# Designing a minibinder against a Myxococcota acyl carrier protein

The binder covers a patch built from three parts of the target: the start of its first long helix, an acidic stretch where a loop runs into a short helix and out again, and one face of its last helix. The patch is mixed. It offers a proline and some small nonpolar residues, several aspartates and glutamates, exposed backbone, and a few arginines and glutamines. The target is an acyl carrier protein, a small protein that carries growing acyl chains during fatty acid synthesis.

Structures and outcomes on this page alike come from computation, not from experiment. Whether any of these designs really binds is unknown.

Target sequence: MTMTPAQARQRVAEALARVAPEIDLADVEDDVDLREELDIDSMDFRRFVIELCQALAVDIPEADYGRLATLGGAIEYVRERVASA

Starting binder, 93 residues: SSKEKEEIVNEFQKIFGDDPKIEELKKLLIEYLNAPDNGKFFADVKEALDYARKTLEEVKKKTFSPEEIEKRKIRIAQNAIRDIRWLLEDYQN

The two are predicted to dock like this:
């Protein structure tokens, strides 16, 4: 079934909070780069992707990781992936 | 319905107040709600506002200054309006 943007935002925020609980996600603009602006390193970013895969029961190929670079991109990606699963 | 539209706009105002940036976002919300009425769309908008309200409640539990809370309130409102615009685009396509 189709996931709304708000539902996807919640799932992305929950996954990110599990990996980087010190980040105040309410203060993050959708187009801010998670790695460059929020100092999420490559290992934590990979863990974030794994959390999303597990929470949503989807696979996220490494070729798609660039789409997850921002909060907004991750929200859009999750919506697309869940709809096609 | 116009009652549901009014309820949604009033809830947005209740959550976020009347800062000039919030008033601009409220104008966008009113415009988006003028699209052809679809009960499912309005229900999804209410859910988006409910998430925004809960997010702001969590921010208020932290030890932030009033200025920091206000900054985050505006960001949460912006995200909610973006989500509602996105939702509208889905319903129109």
């Amino acid at each position: 079934m189709t996931m709304t943007p708000a539902q996807a935002r919640q799932r992305v925020a929950e996954a990110l909070a599990r990996v980087a609980p010190e980040i105040d996600l309410a203060d993050v603009e959708d187009d801010v780069d998670l790695r460059e602006e929020l100092d999420i390193d490559s290992m934590d970013f990979r863990r974030f992707v794994i959390e999303l895969c597990q929470a949503l029961a989807v696979d996220i190929p490494e070729a798609d990781y660039g789409r997850l670079a921002t909060l907004g991109g991750a929200i859009e990606y999750v919506r697309e992936r869940v709809a096609s699963a | 319905s116009s009652k549901e539209k009014e309820e949604i706009v009033n809830e947005f105002q209740k959550i976020f107040g009347d800062d000039p940036k919030i008033e601009e976002l409220k104008k966008l919300l009113i415009e988006y709600l003028n699209a052809p009425d679809n009960g499912k769309f309005f229900a999804d908008v209410k859910e988006a506002l409910d998430y925004a309200r809960k997010t702001l409640e969590e921010v208020k539990k932290k030890t932030f200054s009033p200025e920091e809370i206000e900054k985050r309130k505006i960001r949460i409102a912006q995200n909610a309006i973006r989500d509602i615009r996105w939702l509208l685009e889905d319903y129109q396509n």

The binder meets the target with its third and fourth helices. In the starting model, binder D44, E47 and Y51 on helix 3 face the target's first helix, at T4, Q7, R9 and Q10. On helix 4, binder K71, R72 and R75 reach the acidic stretch from D24 to E29. Further along, R82 pairs with the target's D30, D83 with R9 and D90 with R79, while W86 and L87 lie against P5 and its neighbors.

Each step applies its edits to the running best, the strongest predicted design so far. A variant replaces the running best only if it is predicted to bind better.

## R to N at position 75

If the binder is given R to N at position 75, it will likely bind the target better, so the edit is carried forward. Position 75 is on helix 4, facing the target's acidic stretch. R75 lies along D27, V28 and E29 and forms a salt bridge with E29. N75 gives that up, and its side chain instead hydrogen-bonds to the target's backbone at A26 and V28. Binder I76 also loses its contact with A26. A likely reason for the gain is that a short polar side chain suits exposed backbone here better than a long charged one.

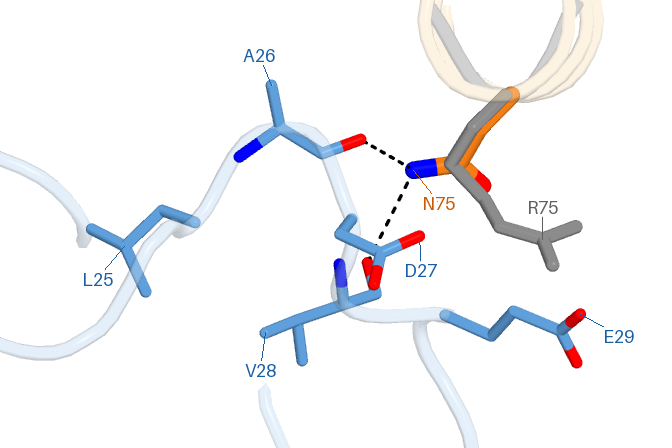
R75 (gray) and N75 (orange) on the binder, beside target residues L25, A26, D27, V28 and E29 (blue). In every panel, a dashed line is a polar contact in that particular model; some don't hold up in repeat predictions, and the text doesn't count them.

## Y to I at position 51, F to L at 64, N to A at 79, R to K at 85

Y to I at position 51, made together with F to L at 64, N to A at 79 and R to K at 85, is expected to improve binding. All four edits join the running best. On helix 3, Y51 rests on the target's R9 and Q10, while I51 rests on A6 and Q10. On helix 4, position 79 stays against R9 with either side chain. F64, in a loop, only grazes D24, and L64 has no lasting contact; position 85 has none before or after. Binder I76 regains A26. The nonpolar match between I51 and A6 may help, but the four edits are not tested apart.

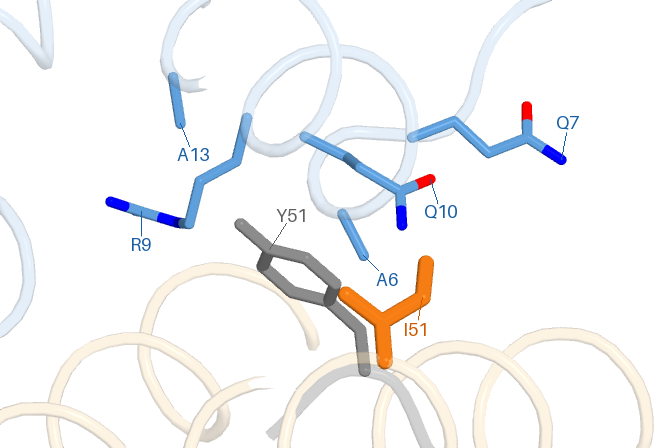
The Y to I edit at position 51, with target residues A6, Q7, R9, Q10 and A13.

## E to G at position 47

Binding by the variant with E to G at position 47 is predicted to trail that of the running best, which stays as it was. E47, on helix 3, hydrogen-bonds to the target's Q7 and lies against it. Glycine has no side chain to do either. Binder I51 picks up a contact with Q7 and D83 one with A6, but N75 loses its hydrogen bond to the backbone of A26. Since this is a single edit, the loss belongs to position 47, probably because Q7 is left without its polar partner.

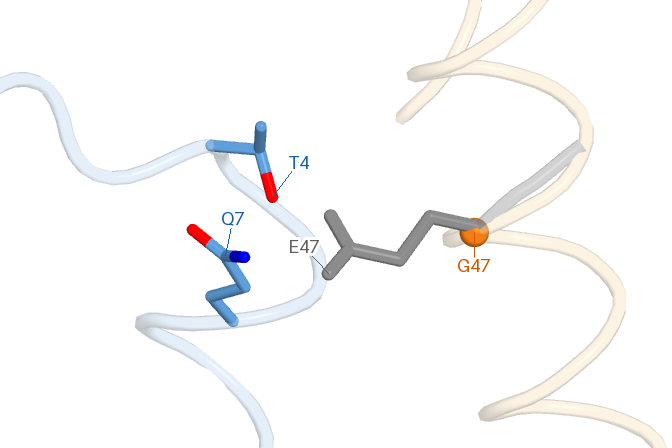
The E to G edit at position 47, with target residues T4 and Q7.

## R to K at position 72, D to N at 90

With R to K at position 72 and D to N at 90, the predicted interface is plausibly much less stable, and the edits are dropped. Both positions are on helix 4. K72 keeps the salt bridges to the target's D24 and D27 and still lies against D24 and A26, but no longer against D27. N90 replaces a salt bridge to R79 with a hydrogen bond. Nearby, binder K71 loses its salt bridge with D27, and W86 its contact with R79. Weaker charge pairing at both ends of the helix is a plausible cause, though the two edits can't be separated.

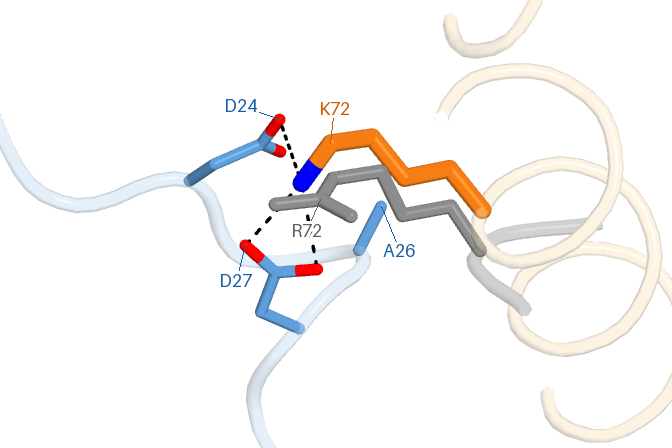
The R to K edit at position 72, with target residues D24, A26 and D27.

## E to L at position 47, K to G at 71, N to R at 75, D to Y at 90

Scored the variant with E to L at position 47, K to G at 71, N to R at 75 and D to Y at 90; predicted verdict, strongly detrimental. The running best is unchanged. In that design, E47 hydrogen-bonds to the target's Q7, K71 pairs with D27, N75 holds the backbone of A26 and V28, and D90 pairs with R79. The model gives no trustworthy placement for the variant, so its new contacts can't be read. The set removes three charged side chains that had polar partners, which may account for much of the drop, but no single edit can be blamed.

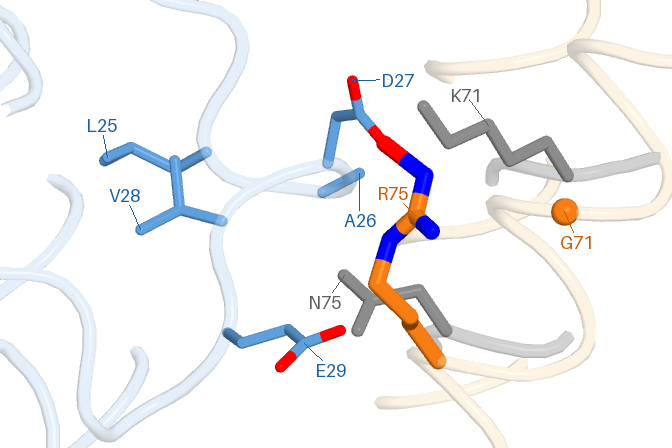
The N to R edit at position 75 and the K to G edit at 71, with target residues L25, A26, D27, V28 and E29.

## R to K at position 72, L to G at 87

If this binder is edited by R to K at position 72 and L to G at 87, it is predicted to bind the target less strongly, and the running best stands. K72 again keeps its salt bridges to the target's D24 and D27 but loses its packing against D27. L87, which lies against T4 and P5, becomes a glycine that scarcely reaches P5. Binder K71 loses its pairing with D27 and W86 its contact with R79, while D83 gains one with A6. The missing nonpolar side chain at 87 probably contributes, but the share of each edit is unknown.

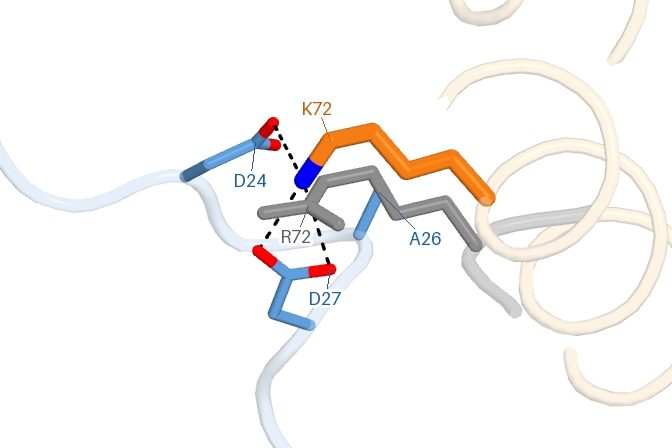
The R to K edit at position 72, made here alongside L to G at 87, with target residues D24, A26 and D27.

## K to R at position 46

If the binder is given K to R at position 46, it will likely bind the target no differently, so the running best is kept. This helix 3 position has no lasting contact with the target as K or as R. The edit also keeps the positive charge, so little change is unsurprising.

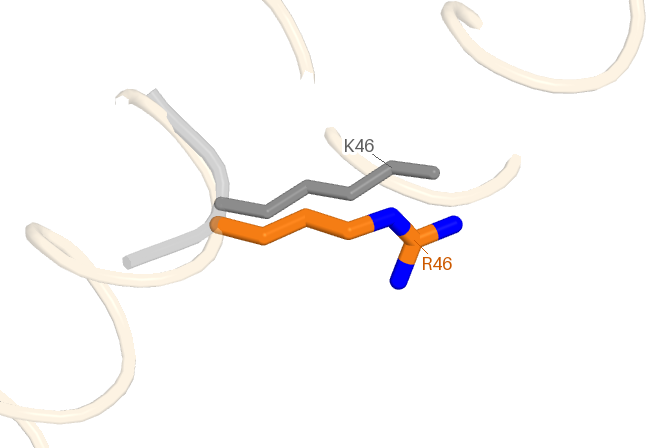
The K to R edit at position 46, where no target residue is close enough to be drawn.

## D to H at position 44, K to M at 62, N to K at 75, L to R at 87

D to H at position 44, together with K to M at 62, N to K at 75 and L to R at 87, is expected to weaken binding badly. None of the four is kept. In the running best, D44 lies against the target's T4, K62 forms a salt bridge with D24 from its loop, N75 holds the backbone of A26 and V28, and L87 covers T4 and P5. The variant's pose is too uncertain to show what replaces these. One plausible problem is the charge that R87 brings to a spot where a nonpolar side chain met P5, but the edits come as a group.

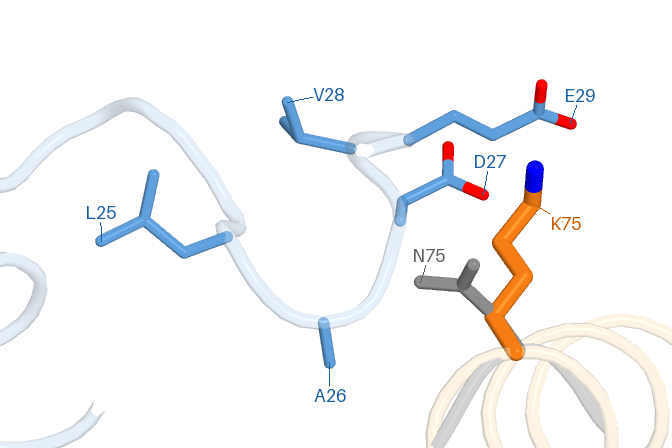
The N to K edit at position 75, laid onto the earlier design's pose, with target residues L25, A26, D27, V28 and E29.

## K to E at position 54, N to R at 75, A to N at 79, D to E at 90

Binding by the variant with K to E at position 54, N to R at 75, A to N at 79 and D to E at 90 is predicted to trail that of the running best by a wide margin. The running best holds. Here the contacts can be read, and many look sound. E54 gains a hydrogen bond to the target's Q10, R75 forms a salt bridge with E29, N79 still lies against R9, and E90 still pairs with R79. What goes missing is N75's hydrogen bonding to the backbone of A26 and V28. That may matter, but the contacts don't explain so large a drop.

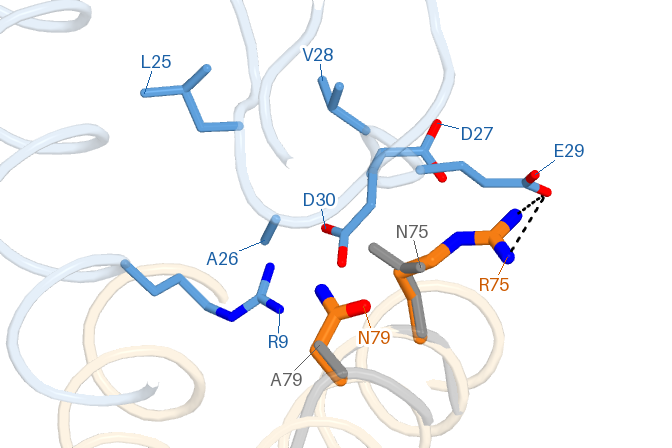
The N to R edit at position 75 and the A to N edit at 79, with target residues R9, L25, A26, D27, V28, E29 and D30.

## D to E at position 44, E to S at 47, R to W at 72, A to S at 79

With D to E at position 44, E to S at 47, R to W at 72 and A to S at 79, the predicted interface is plausibly far less stable, and the running best remains. Before the edits, D44 meets the target's T4, E47 hydrogen-bonds to Q7, R72 forms salt bridges with D24 and D27, and A79 lies against R9. No reliable pose emerges afterward. Tryptophan can't replace the positive charge of R72 between two aspartates, a likely part of the loss, though the other edits may share in it.

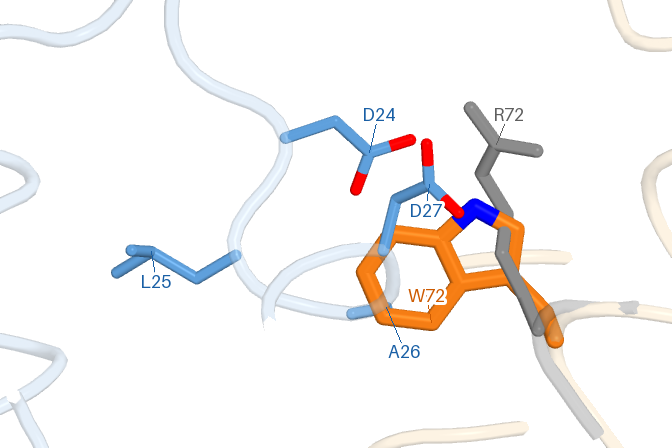
The R to W edit at position 72, laid onto the earlier design's pose, with target residues D24, L25, A26 and D27.

## N to S at position 38

Scored the variant with N to S at position 38; predicted verdict, inconsequential. The running best stays. Position 38 is in a binder loop and has no lasting contact with the target before or after, so swapping one small polar side chain for another probably leaves the interface alone.

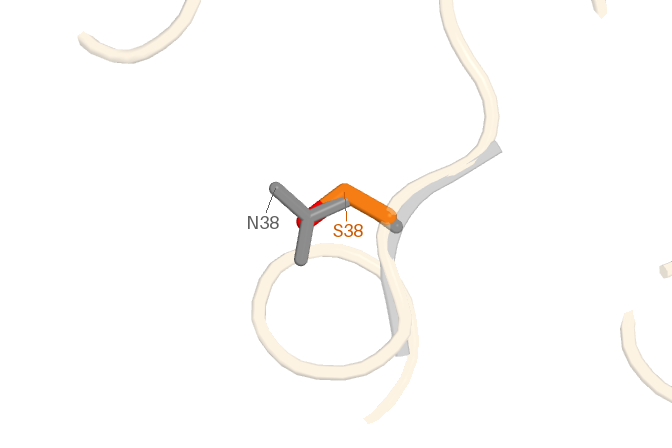
The N to S edit at position 38, where no target residue is close enough to be drawn.

## I to V at position 51, R to S at 82

If this binder is edited by I to V at position 51 and R to S at 82, it is predicted to bind the target much less strongly, and neither edit is kept. I51 lies against the target's A6 and Q10; the smaller V51 only brushes them. R82, on helix 4, sits near the like-charged R9 but forms a salt bridge with D30. S82 has no charge to offer D30 and hardly reaches it. Losing that salt bridge is a plausible cause, with the thinner contact at 51 perhaps adding to it.

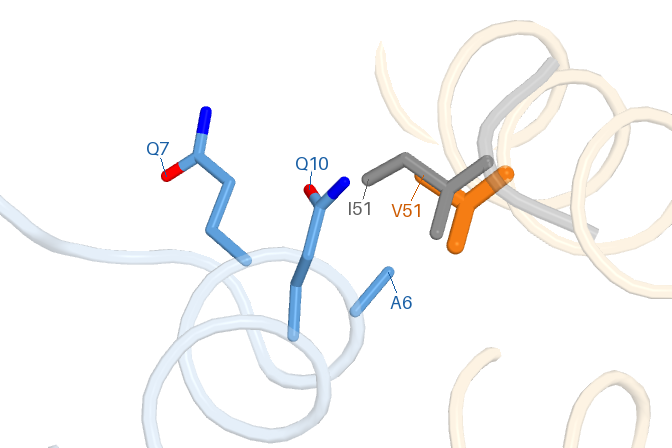
The I to V edit at position 51, with target residues A6, Q7 and Q10.

## E to K at position 58, I to V at 76

If the binder is given E to K at position 58 and I to V at 76, it will likely bind the target better, and both edits are carried forward. V76, on helix 4, keeps the contact that I76 had with the target's A26, and binder T55 on helix 3 now reaches A26 too. Position 58 has no lasting contact as E or K. The slightly smaller side chain at 76 may let the helices sit closer to A26, but the pair is not tested apart.

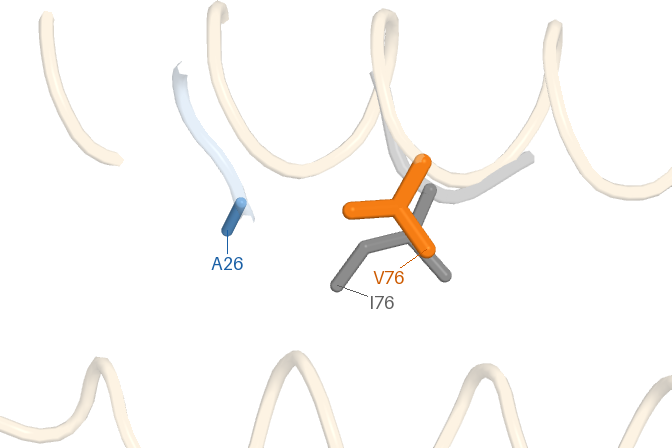
The I to V edit at position 76, with target residue A26.

## A to G at position 79, R to G at 82, D to N at 83, D to M at 90

A to G at position 79, with R to G at 82, D to N at 83 and D to M at 90, is expected to weaken binding severely. The running best is unchanged. There, A79 only skims the target's R9, while R82 pairs with D30, D83 with R9 and D90 with R79; D83 also lies against P5. The variant has no dependable pose. Three charged partners disappear from one helix at once, which probably costs a good deal, though not in shares that can be assigned.

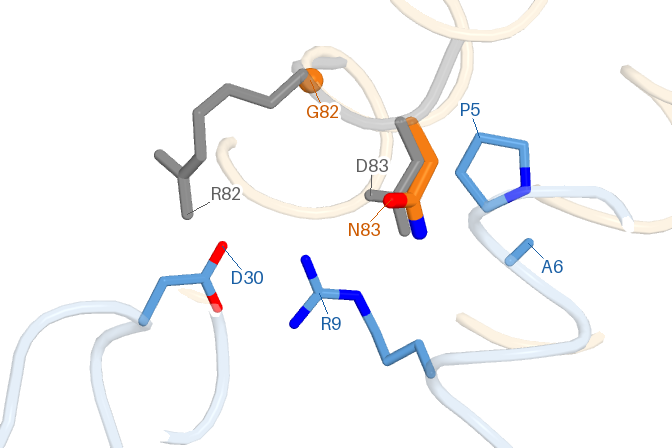
The D to N edit at position 83 and the R to G edit at 82, laid onto the earlier design's pose, with target residues P5, A6, R9 and D30.

## W to K at position 86

Binding by the variant with W to K at position 86 is predicted to trail that of the running best, which is retained. W86, on helix 4, lies across the target's P5, E76 and R79. K86 still touches P5 and E76 and gains a salt bridge with E76, but loses R79. Elsewhere, T55 loses A26 and N75 its hydrogen bond to the backbone of V28. As a single edit, this is clear about the position: the new charge pair apparently doesn't make up for the broad aromatic surface.

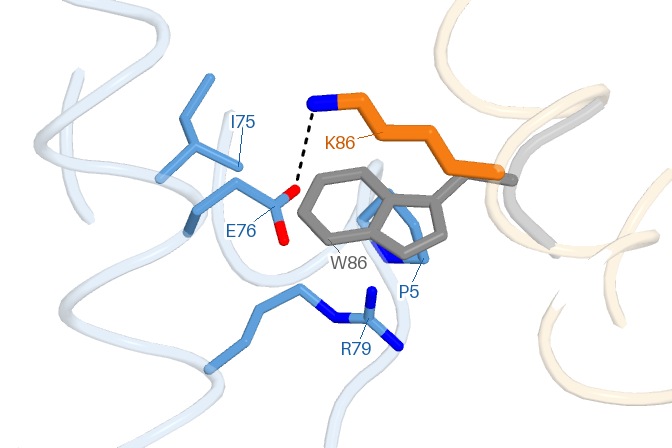
The W to K edit at position 86, with target residues P5, I75, E76 and R79.

## E to Q at position 23

With E to Q at position 23, the predicted interface is plausibly as stable as before, and the running best stays in place. Position 23 is on helix 2, without lasting contact with the target in either form. Removing a charge this far from the interface seems to matter little.

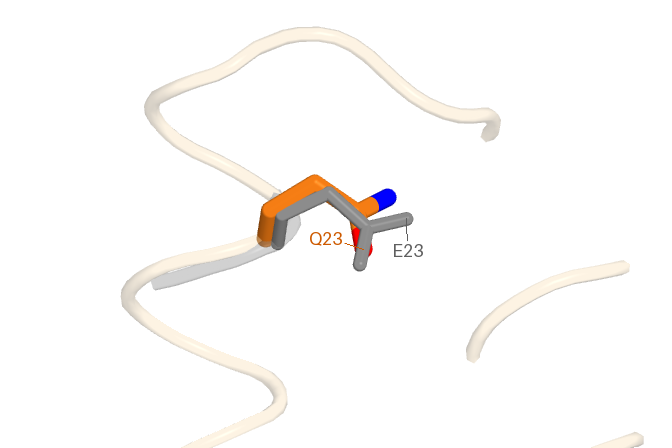
The E to Q edit at position 23, where no target residue is close enough to be drawn.

## E to K at position 47, I to K at 51, T to H at 55, L to F at 87

Scored the variant with E to K at position 47, I to K at 51, T to H at 55 and L to F at 87; predicted verdict, heavily detrimental. The edits are discarded. They replace E47's hydrogen bond to the target's Q7, I51's packing on A6 and Q10, T55's contact with A26 and L87's cover over T4 and P5. The model can't place the variant with any certainty. A charged lysine at 51, where a nonpolar side chain met A6, is one likely fault among several possible ones.

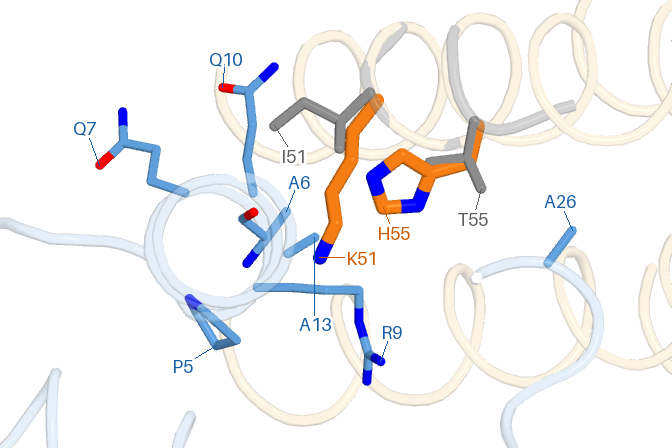
The I to K edit at position 51 and the T to H edit at 55, laid onto the earlier design's pose, with target residues P5, A6, Q7, R9, Q10, A13 and A26.

## E to N at position 47, A to K at 48, R to K at 72, A to Y at 79

If this binder is edited by E to N at position 47, A to K at 48, R to K at 72 and A to Y at 79, it is predicted to bind the target far less strongly, and the running best is kept. E47 and R72 hold the target's Q7 and its D24 and D27, while A48 and A79 lightly touch A6 and R9. The variant's pose is unreliable. Large side chains at two positions that held alanine may crowd the interface, but the edits at 47 and 72 could be as much to blame.

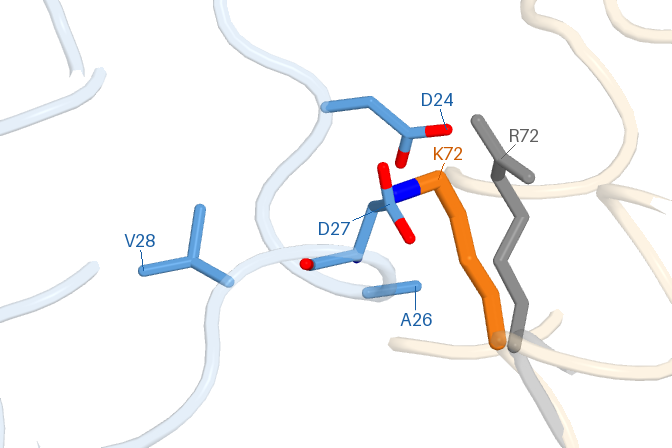
The R to K edit at position 72, laid onto the earlier design's pose, with target residues D24, A26, D27 and V28.

## The best design

The overall best is the design reached with E to K at position 58 and I to V at 76, on top of the edits at 51, 64, 75, 79 and 85. It is predicted to bind far better than the starting design.

Final binder: SSKEKEEIVNEFQKIFGDDPKIEELKKLLIEYLNAPDNGKFFADVKEALDIARKTLEKVKKKTLSPEEIEKRKINVAQAAIRDIKWLLEDYQN

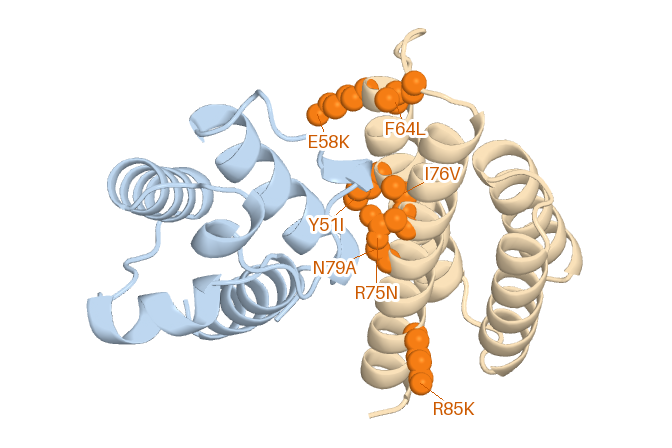
The whole final complex, with the target in pale blue, the binder in pale orange and the side chains that differ from the start as orange spheres.

## What this target wants from a binder

The predictions favor a two-helix interface in which each part of the patch meets its own kind of side chain.

The clearest lessons come from single edits. Position 75 favors asparagine, which reaches the target's backbone at A26 and V28, over arginine. Position 47 favors glutamate, which hydrogen-bonds to Q7; glycine alone is predicted to be worse, and L, S, K and N all appear in losing groups. Position 86 favors tryptophan over P5, E76 and R79, and lysine falls short despite its salt bridge.

Other lessons are less certain because edits came together. Nonpolar side chains seem to suit positions 51 and 87, against A6 and P5, and valine serves well at 76 beside A26. Positive charge at 71, 72 and 82 matches the target's D24, D27 and D30, and arginine looks safer than lysine at 72. Negative charge at 83 and 90 matches R9 and R79. Alanine is the best choice seen at 79, where every later replacement was part of a losing group.

The predictions advise against stripping out several of these charged partners at once, or putting charge where a nonpolar side chain meets A6 or P5. Positions 23, 38 and 46 lie away from the target, and the mild swaps tried there are predicted to change little.